# A nanobody against the strand and helix of Psb28

The site on Psb28, a photosystem II protein from Prochlorococcus, poses a twofold chemical problem. An exposed strand edge offers backbone groups for hydrogen bonding, while the neighboring helix mixes small, greasy and polar side chains. A binder must accommodate both surfaces at once.

Target sequence: MTKINENVAIQFVKGENEKDQPEIRLFRNLDGKKGKAVYKFYKPKTITLTNYKSVQRMFLIDSEGVLSTKKIDLSISEDHVKEVKSTYNWNSEEEFERFMRFASRYANSLSQN

Starting nanobody: QVQLQESGGGLVQAGGSLRLSCAASGRTDSIKLMAWFRQTPGKEREFVAAIHRKVSITLYADSVKGRLTISRGNAKNTVSLQMNVLKPDDTAVYYCAALRTLDVDPVAYWGQGTQVTVSS

Predicted starting complex, target first:
Amino acid sequence: MTKINENVAIQFVKGENEKDQPEIRLFRNLDGKKGKAVYKFYKPKTITLTNYKSVQRMFLIDSEGVLSTKKIDLSISEDHVKEVKSTYNWNSEEEFERFMRFASRYANSLSQN
Amino acid sequence: QVQLQESGGGLVQAGGSLRLSCAASGRTDSIKLMAWFRQTPGKEREFVAAIHRKVSITLYADSVKGRLTISRGNAKNTVSLQMNVLKPDDTAVYYCAALRTLDVDPVAYWGQGTQVTVSS
């Protein structure tokens, strides 16, 4: 059983929590039913030149379960992964509210202390 | 108990840039987001952008994607709105706002507003 510190995590590699804080930008349309969250990780520690080709999803993990997206763009330099950009979309108010509960829990876990 | 002071508004030609600033003072401990709204005469205030007080989370209205950027300012409890490639449709009074949740509704505190006018 994998231990998840603080019960909130983002993973690209199964079982390996991302340690550094990403830049997170959220966009909503006028009616609020559709939108997206764009996550940018600079020099992610879990994704390397040896494993980056196997990275297919970003997982957003909290006490309610797991959300995921396969919309991932990698920027690679000759000696490391420079940036990972992933995009999570929602298409209903219910999906937005579920995502926002994750985002709030994640923000709270980062701002403790 | 929170006061918000905007600055940086003015007149600018279409295609130009402008940087708005907002400073918060008072009892800010319950504030999670600082935000910008804008309003044209006869319309309701429209959400523009928000930034989380401590972590790297920003929110944007889809209508301003890529042209407007919210960031933390140099001074404590200060946020900025960088406005690029301005269009006449960006003409509005821009209000700083403070929010207690990650939702942009309801707003807890408003600033007095600063006018931005984009000439064609």

Residues are numbered sequentially along each chain, not by an antibody scheme. All structures here are predictions, and the outcomes are calculated from them rather than measured.

At the start, the binder's CDR2 and the framework following it pair with target I24, L26 and R28 through backbone hydrogen bonds. CDR2 and CDR3 also touch the helix. Each step modifies the template, meaning the best design so far, and is judged against it.

## CDR2 and the helix rim

The first step, T58->N, changes a binder residue that hydrogen-bonds to the backbone of target I24 and L26. It is predicted to be damaging, and the variant has no reliable placement on the target. Asparagine suits extended strands less well than threonine, so it may unsettle the pairing.

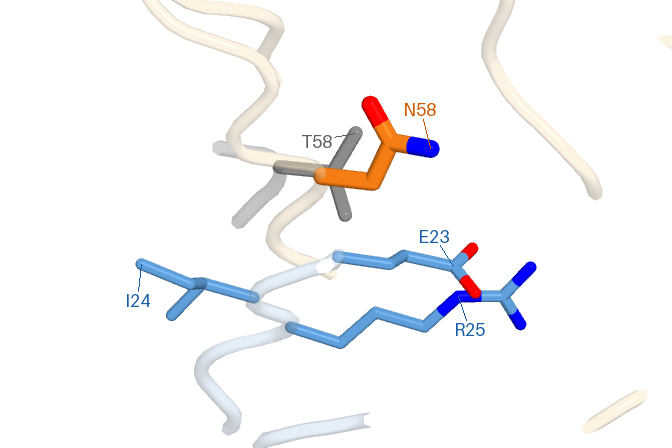
T58->N near target E23, I24 and R25, overlaid on the template's pose, with the old side chain gray, the new one orange and target residues blue. These views use one predicted model apiece and draw its polar contacts as dashes; the text goes by what most predictions agree on, which may be fewer bonds.

V55->N replaces a binder valine lying against target Q21, A107 and L110. The calculation strongly disfavors it and finds no convincing complex. An amide probably cannot repay the cost of shedding water beside the nonpolar A107 and L110.

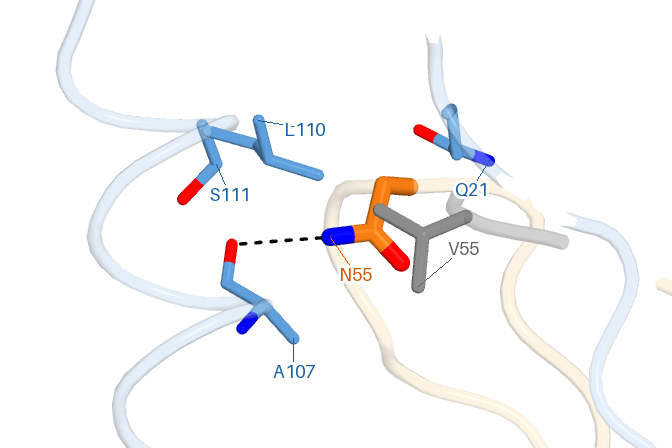
V55->N beside target Q21, A107, L110 and S111.

The next step is K32->R/K54->R/T101->D. Binder K32 in CDR1 grazes target N108, K54 rests on target S111, and T101 in CDR3 has no consistent partner. The combination is predicted to be advantageous and becomes the template. R32 now hydrogen-bonds to N108, R54 to the backbone of S111, and D101 to target S104. Any of these bonds could help, and this step cannot separate them.

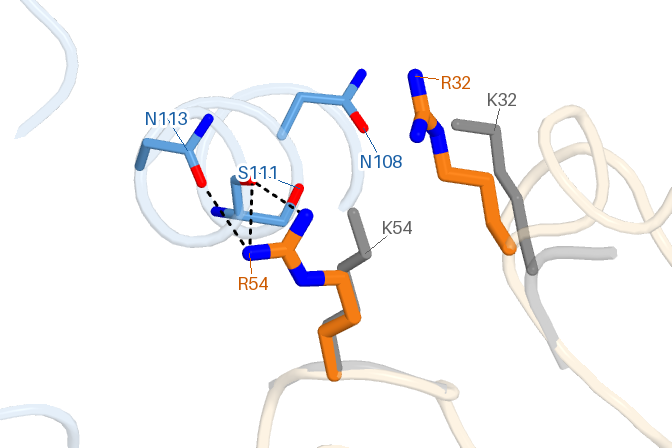
K54->R and K32->R with target N108, S111 and N113.

## Between strand and helix

Binder I57 bridges the two surfaces, touching target I24 and A107. Swapping it for its isomer, I57->L, is disfavored by the calculation. Leucine keeps I24 but loses A107. Since the two side chains are similarly greasy and equal in size, the position of the branch likely matters.

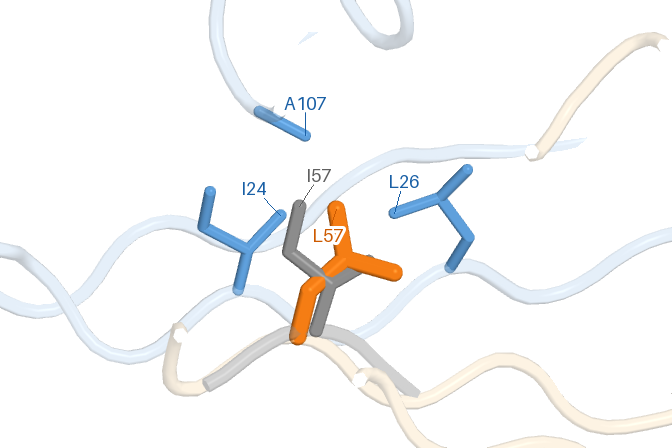
I57->L among target I24, L26 and A107.

L59->M alters the binder residue resting on target L26. This substitution is favored by the calculation and joins the template. Methionine retains L26 and also reaches target R28, plausibly because its longer, flexible chain can lie along the arginine's hydrocarbon stem.

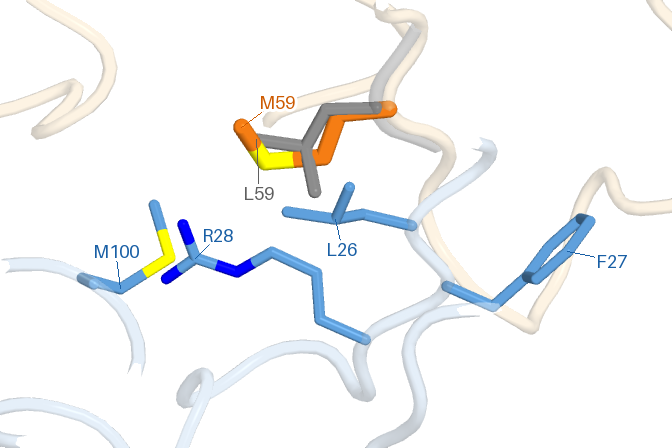
L59->M with target L26, F27, R28 and M100.

## The polar end of the helix

R54->K restores the original lysine where the binder's arginine contacts target S111 and bonds to its backbone. The reversal is predicted to be tolerated, with little change, so the template keeps R54. Lysine still touches S111 without the hydrogen bond, which suggests that the bond adds little.

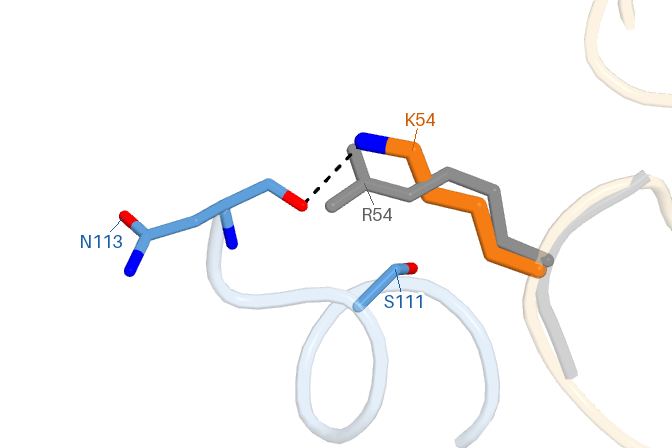
R54->K near target S111 and N113.

R32->K likewise reverts a binder arginine, which in the present template only brushes target N108. It too is predicted to be tolerated, and R32 stays. Lysine makes the same faint contact. With each arginine individually dispensable, D101 becomes the likeliest source of the earlier gain, although it is never tested alone.

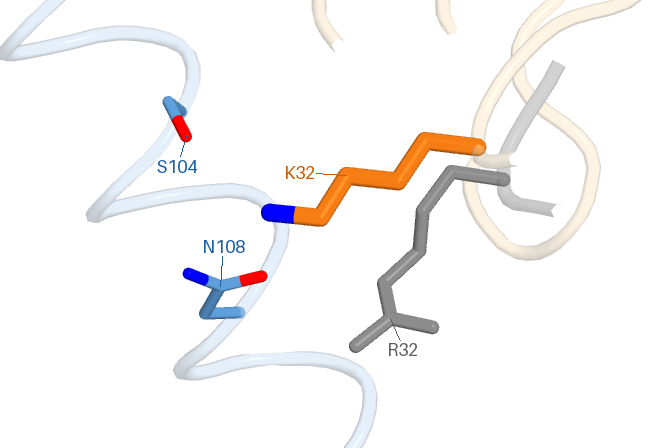
R32->K near target S104 and N108.

## The helix face and the strand edge

V55->F/D101->A/L102->S changes three binder residues facing the helix. V55 touches target A107 and L110, D101 bonds to S104, and L102 sits on A103 and S104. The set is predicted to be severely damaging, and no dependable pose emerges. Added bulk, a missing hydrogen bond and reduced nonpolar surface could each contribute.

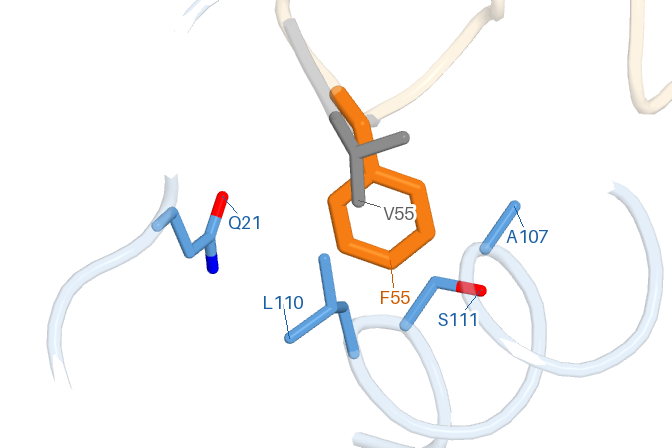
V55->F, overlaid on the template's pose, with target Q21, A107, L110 and S111.

T58->W returns to the binder position whose backbone pairs with target I24 and L26. The calculation favors it, and W58 enters the template. The pairing persists, the indole lies against target E23 and R25, and binder S56 gains a contact with E23. Tryptophan, unlike asparagine, sits comfortably in a strand, and its broad ring can probably cover the stems of these long charged side chains.

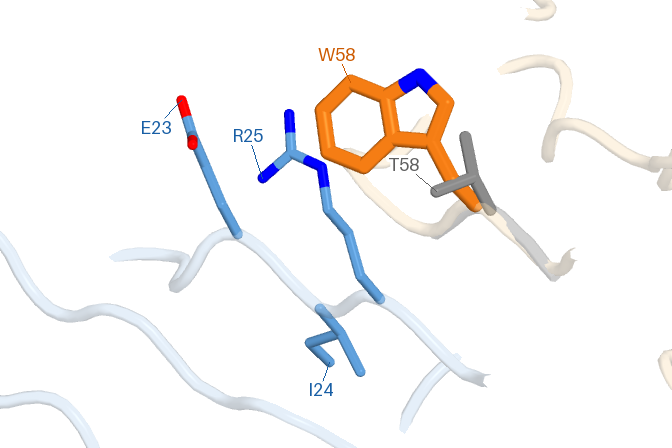
T58->W with target E23, I24 and R25.

I57->G removes the binder side chain spanning target I24 and A107. This is strongly disfavored by the calculation, which cannot place the variant with confidence. Glycine presumably leaves a gap and makes the paired backbone more flexible.

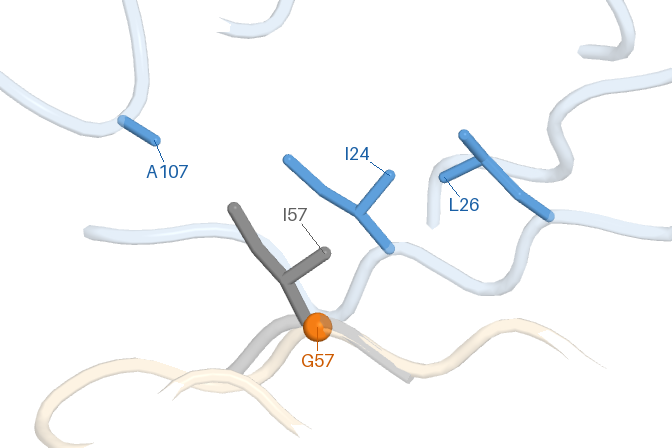
I57->G, overlaid on the template's pose, among target I24, L26 and A107.

I57->T puts a smaller, polar residue with similar branching in place of that same bridge between I24 and A107. It is predicted to be highly damaging, again without a credible complex. Taken with leucine and glycine, this suggests that the position needs isoleucine's shape and its nonpolar bulk together.

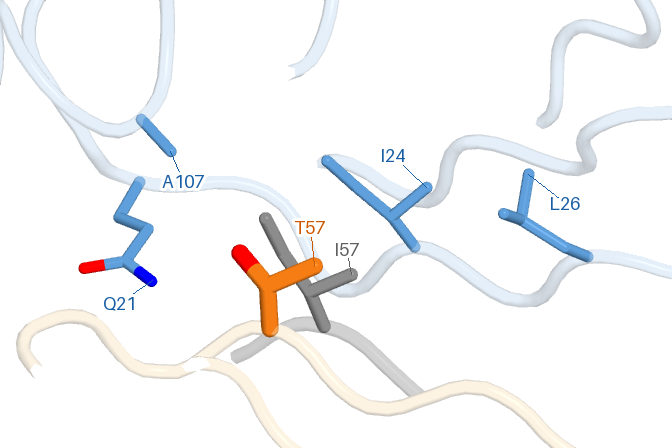
I57->T with target Q21, I24, L26 and A107.

## Along the helix

V55->W enlarges a binder residue that now contacts target L110 and S111. The calculation disfavors it by a wide margin. Tryptophan keeps both partners and adds target Q21 and A107, but binder R54 loses S111 and I57 loses A107. The ring seems to gain its contacts by displacing its neighbors. Together with the asparagine result, this points to a compact nonpolar residue here.

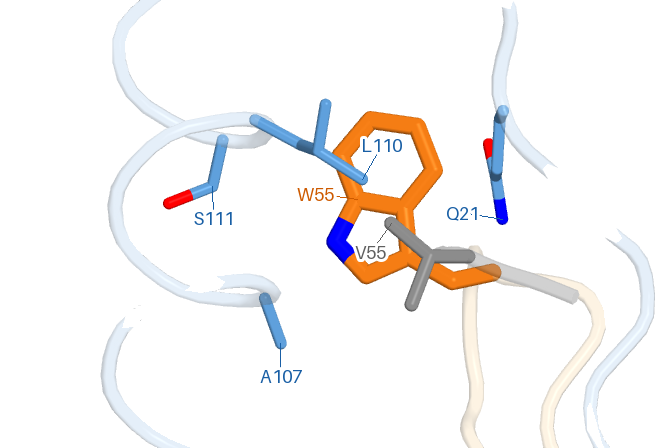
V55->W against target Q21, A107, L110 and S111.

Binder L102 lies on target M100, A103 and S104. The substitution L102->K is predicted to be very damaging and leaves the binder's position uncertain. The likely cost is burying a charge on a mostly nonpolar patch with nothing to balance it.

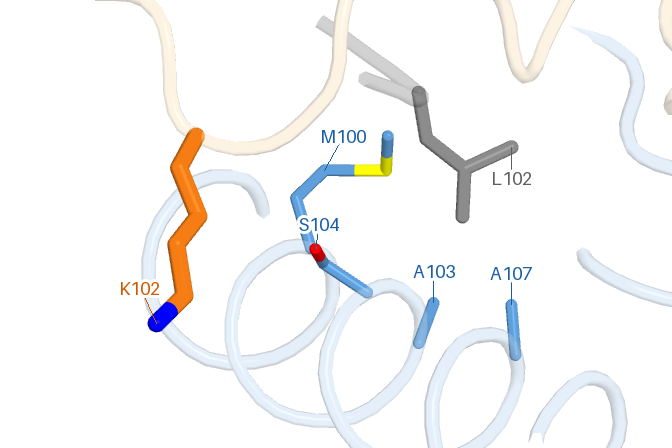
L102->K, overlaid on the template's pose, with target M100, A103, S104 and A107.

R54->N shortens and neutralizes the binder side chain resting on target S111. It is predicted to be tolerated, with no clear gain, and is not carried forward. Asparagine only skims S111, and binder V55 loses its contact with that residue. Apparently neither length nor positive charge is essential at this rim position.

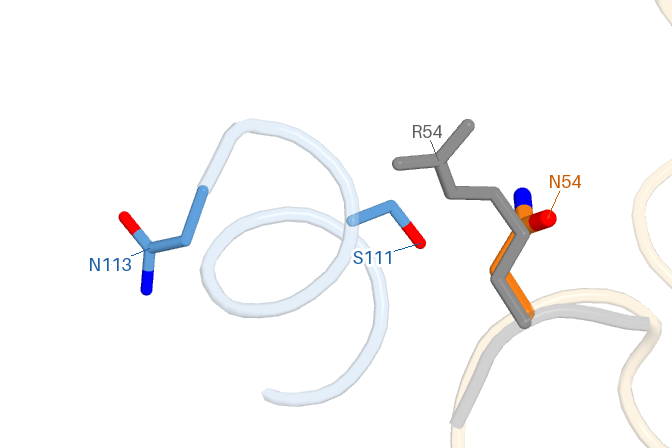
R54->N near target S111 and N113.

L102->W puts an aromatic ring where the binder's leucine meets target M100, A103 and S104. It is heavily disfavored by the calculation. Tryptophan retains M100 and S104 but misses A103, and binder V55 loses target S111. The patch probably selects for fit as well as greasiness, so an oversized ring shifts the binder.

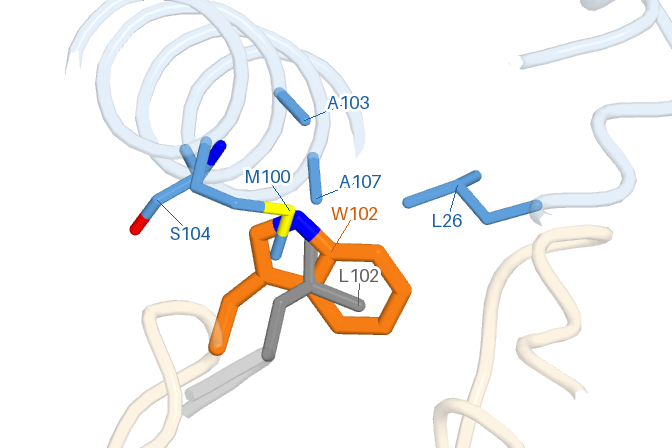
L102->W with target L26, M100, A103, S104 and A107.

## Across both surfaces

In S56->A/M59->R/L102->H, binder S56 starts out touching target E23 and pairing with the backbone of I24. M59 lies on target L26 and R28, and L102 on M100, A103 and S104. The combination is predicted to be severely damaging and yields no trustworthy pose. Arginine may repel R28, and histidine may fit the leucine's patch poorly, but neither can be singled out.

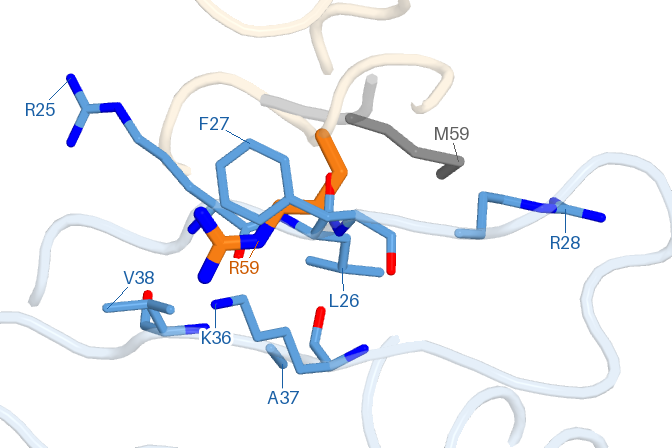
M59->R, overlaid on the template's pose, near target L26, F27, R28 and K36.

## What this target asks of a binder

The best design carries K32->R/K54->R/T58->W/L59->M/T101->D. The calculation strongly favors it over the starting nanobody and models its interface with confidence.

Final sequence: QVQLQESGGGLVQAGGSLRLSCAASGRTDSIRLMAWFRQTPGKEREFVAAIHRRVSIWMYADSVKGRLTISRGNAKNTVSLQMNVLKPDDTAVYYCAALRDLDVDPVAYWGQGTQVTVSS

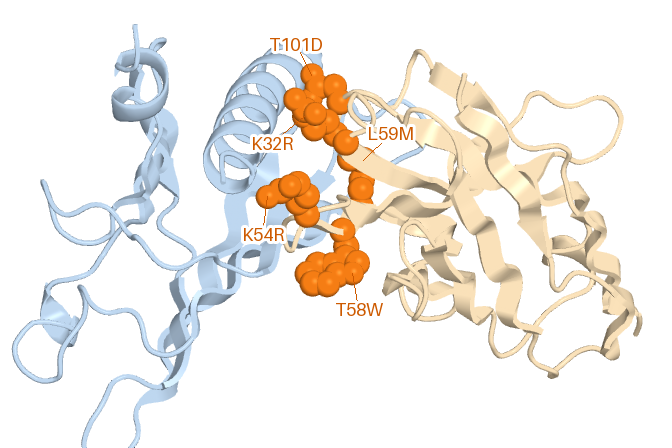
The final complex, with the target pale blue, the binder pale orange and the side chains that differ from the start as orange spheres.

The predictions favor a binder that pairs with the target's strand edge, using the backbone of S56, W58, Y60 and D62 against target I24, L26 and R28. Along this strand they prefer tryptophan at binder position 58, covering target E23 and R25, and methionine at 59, reaching L26 and R28.

Toward the helix, they favor closely fitted aliphatic side chains: binder V55 by target L110, I57 between I24 and A107, and L102 on M100, A103 and S104. Binder D101, bonded to target S104, is a probable asset, while positions 32 and 54 accept the polar alternatives tried.

The predictions argue against asparagine at binder position 58, polar or charged replacements at 55, 57 and 102, and large rings at 55 and 102. At 57, even the change to leucine carries a predicted cost.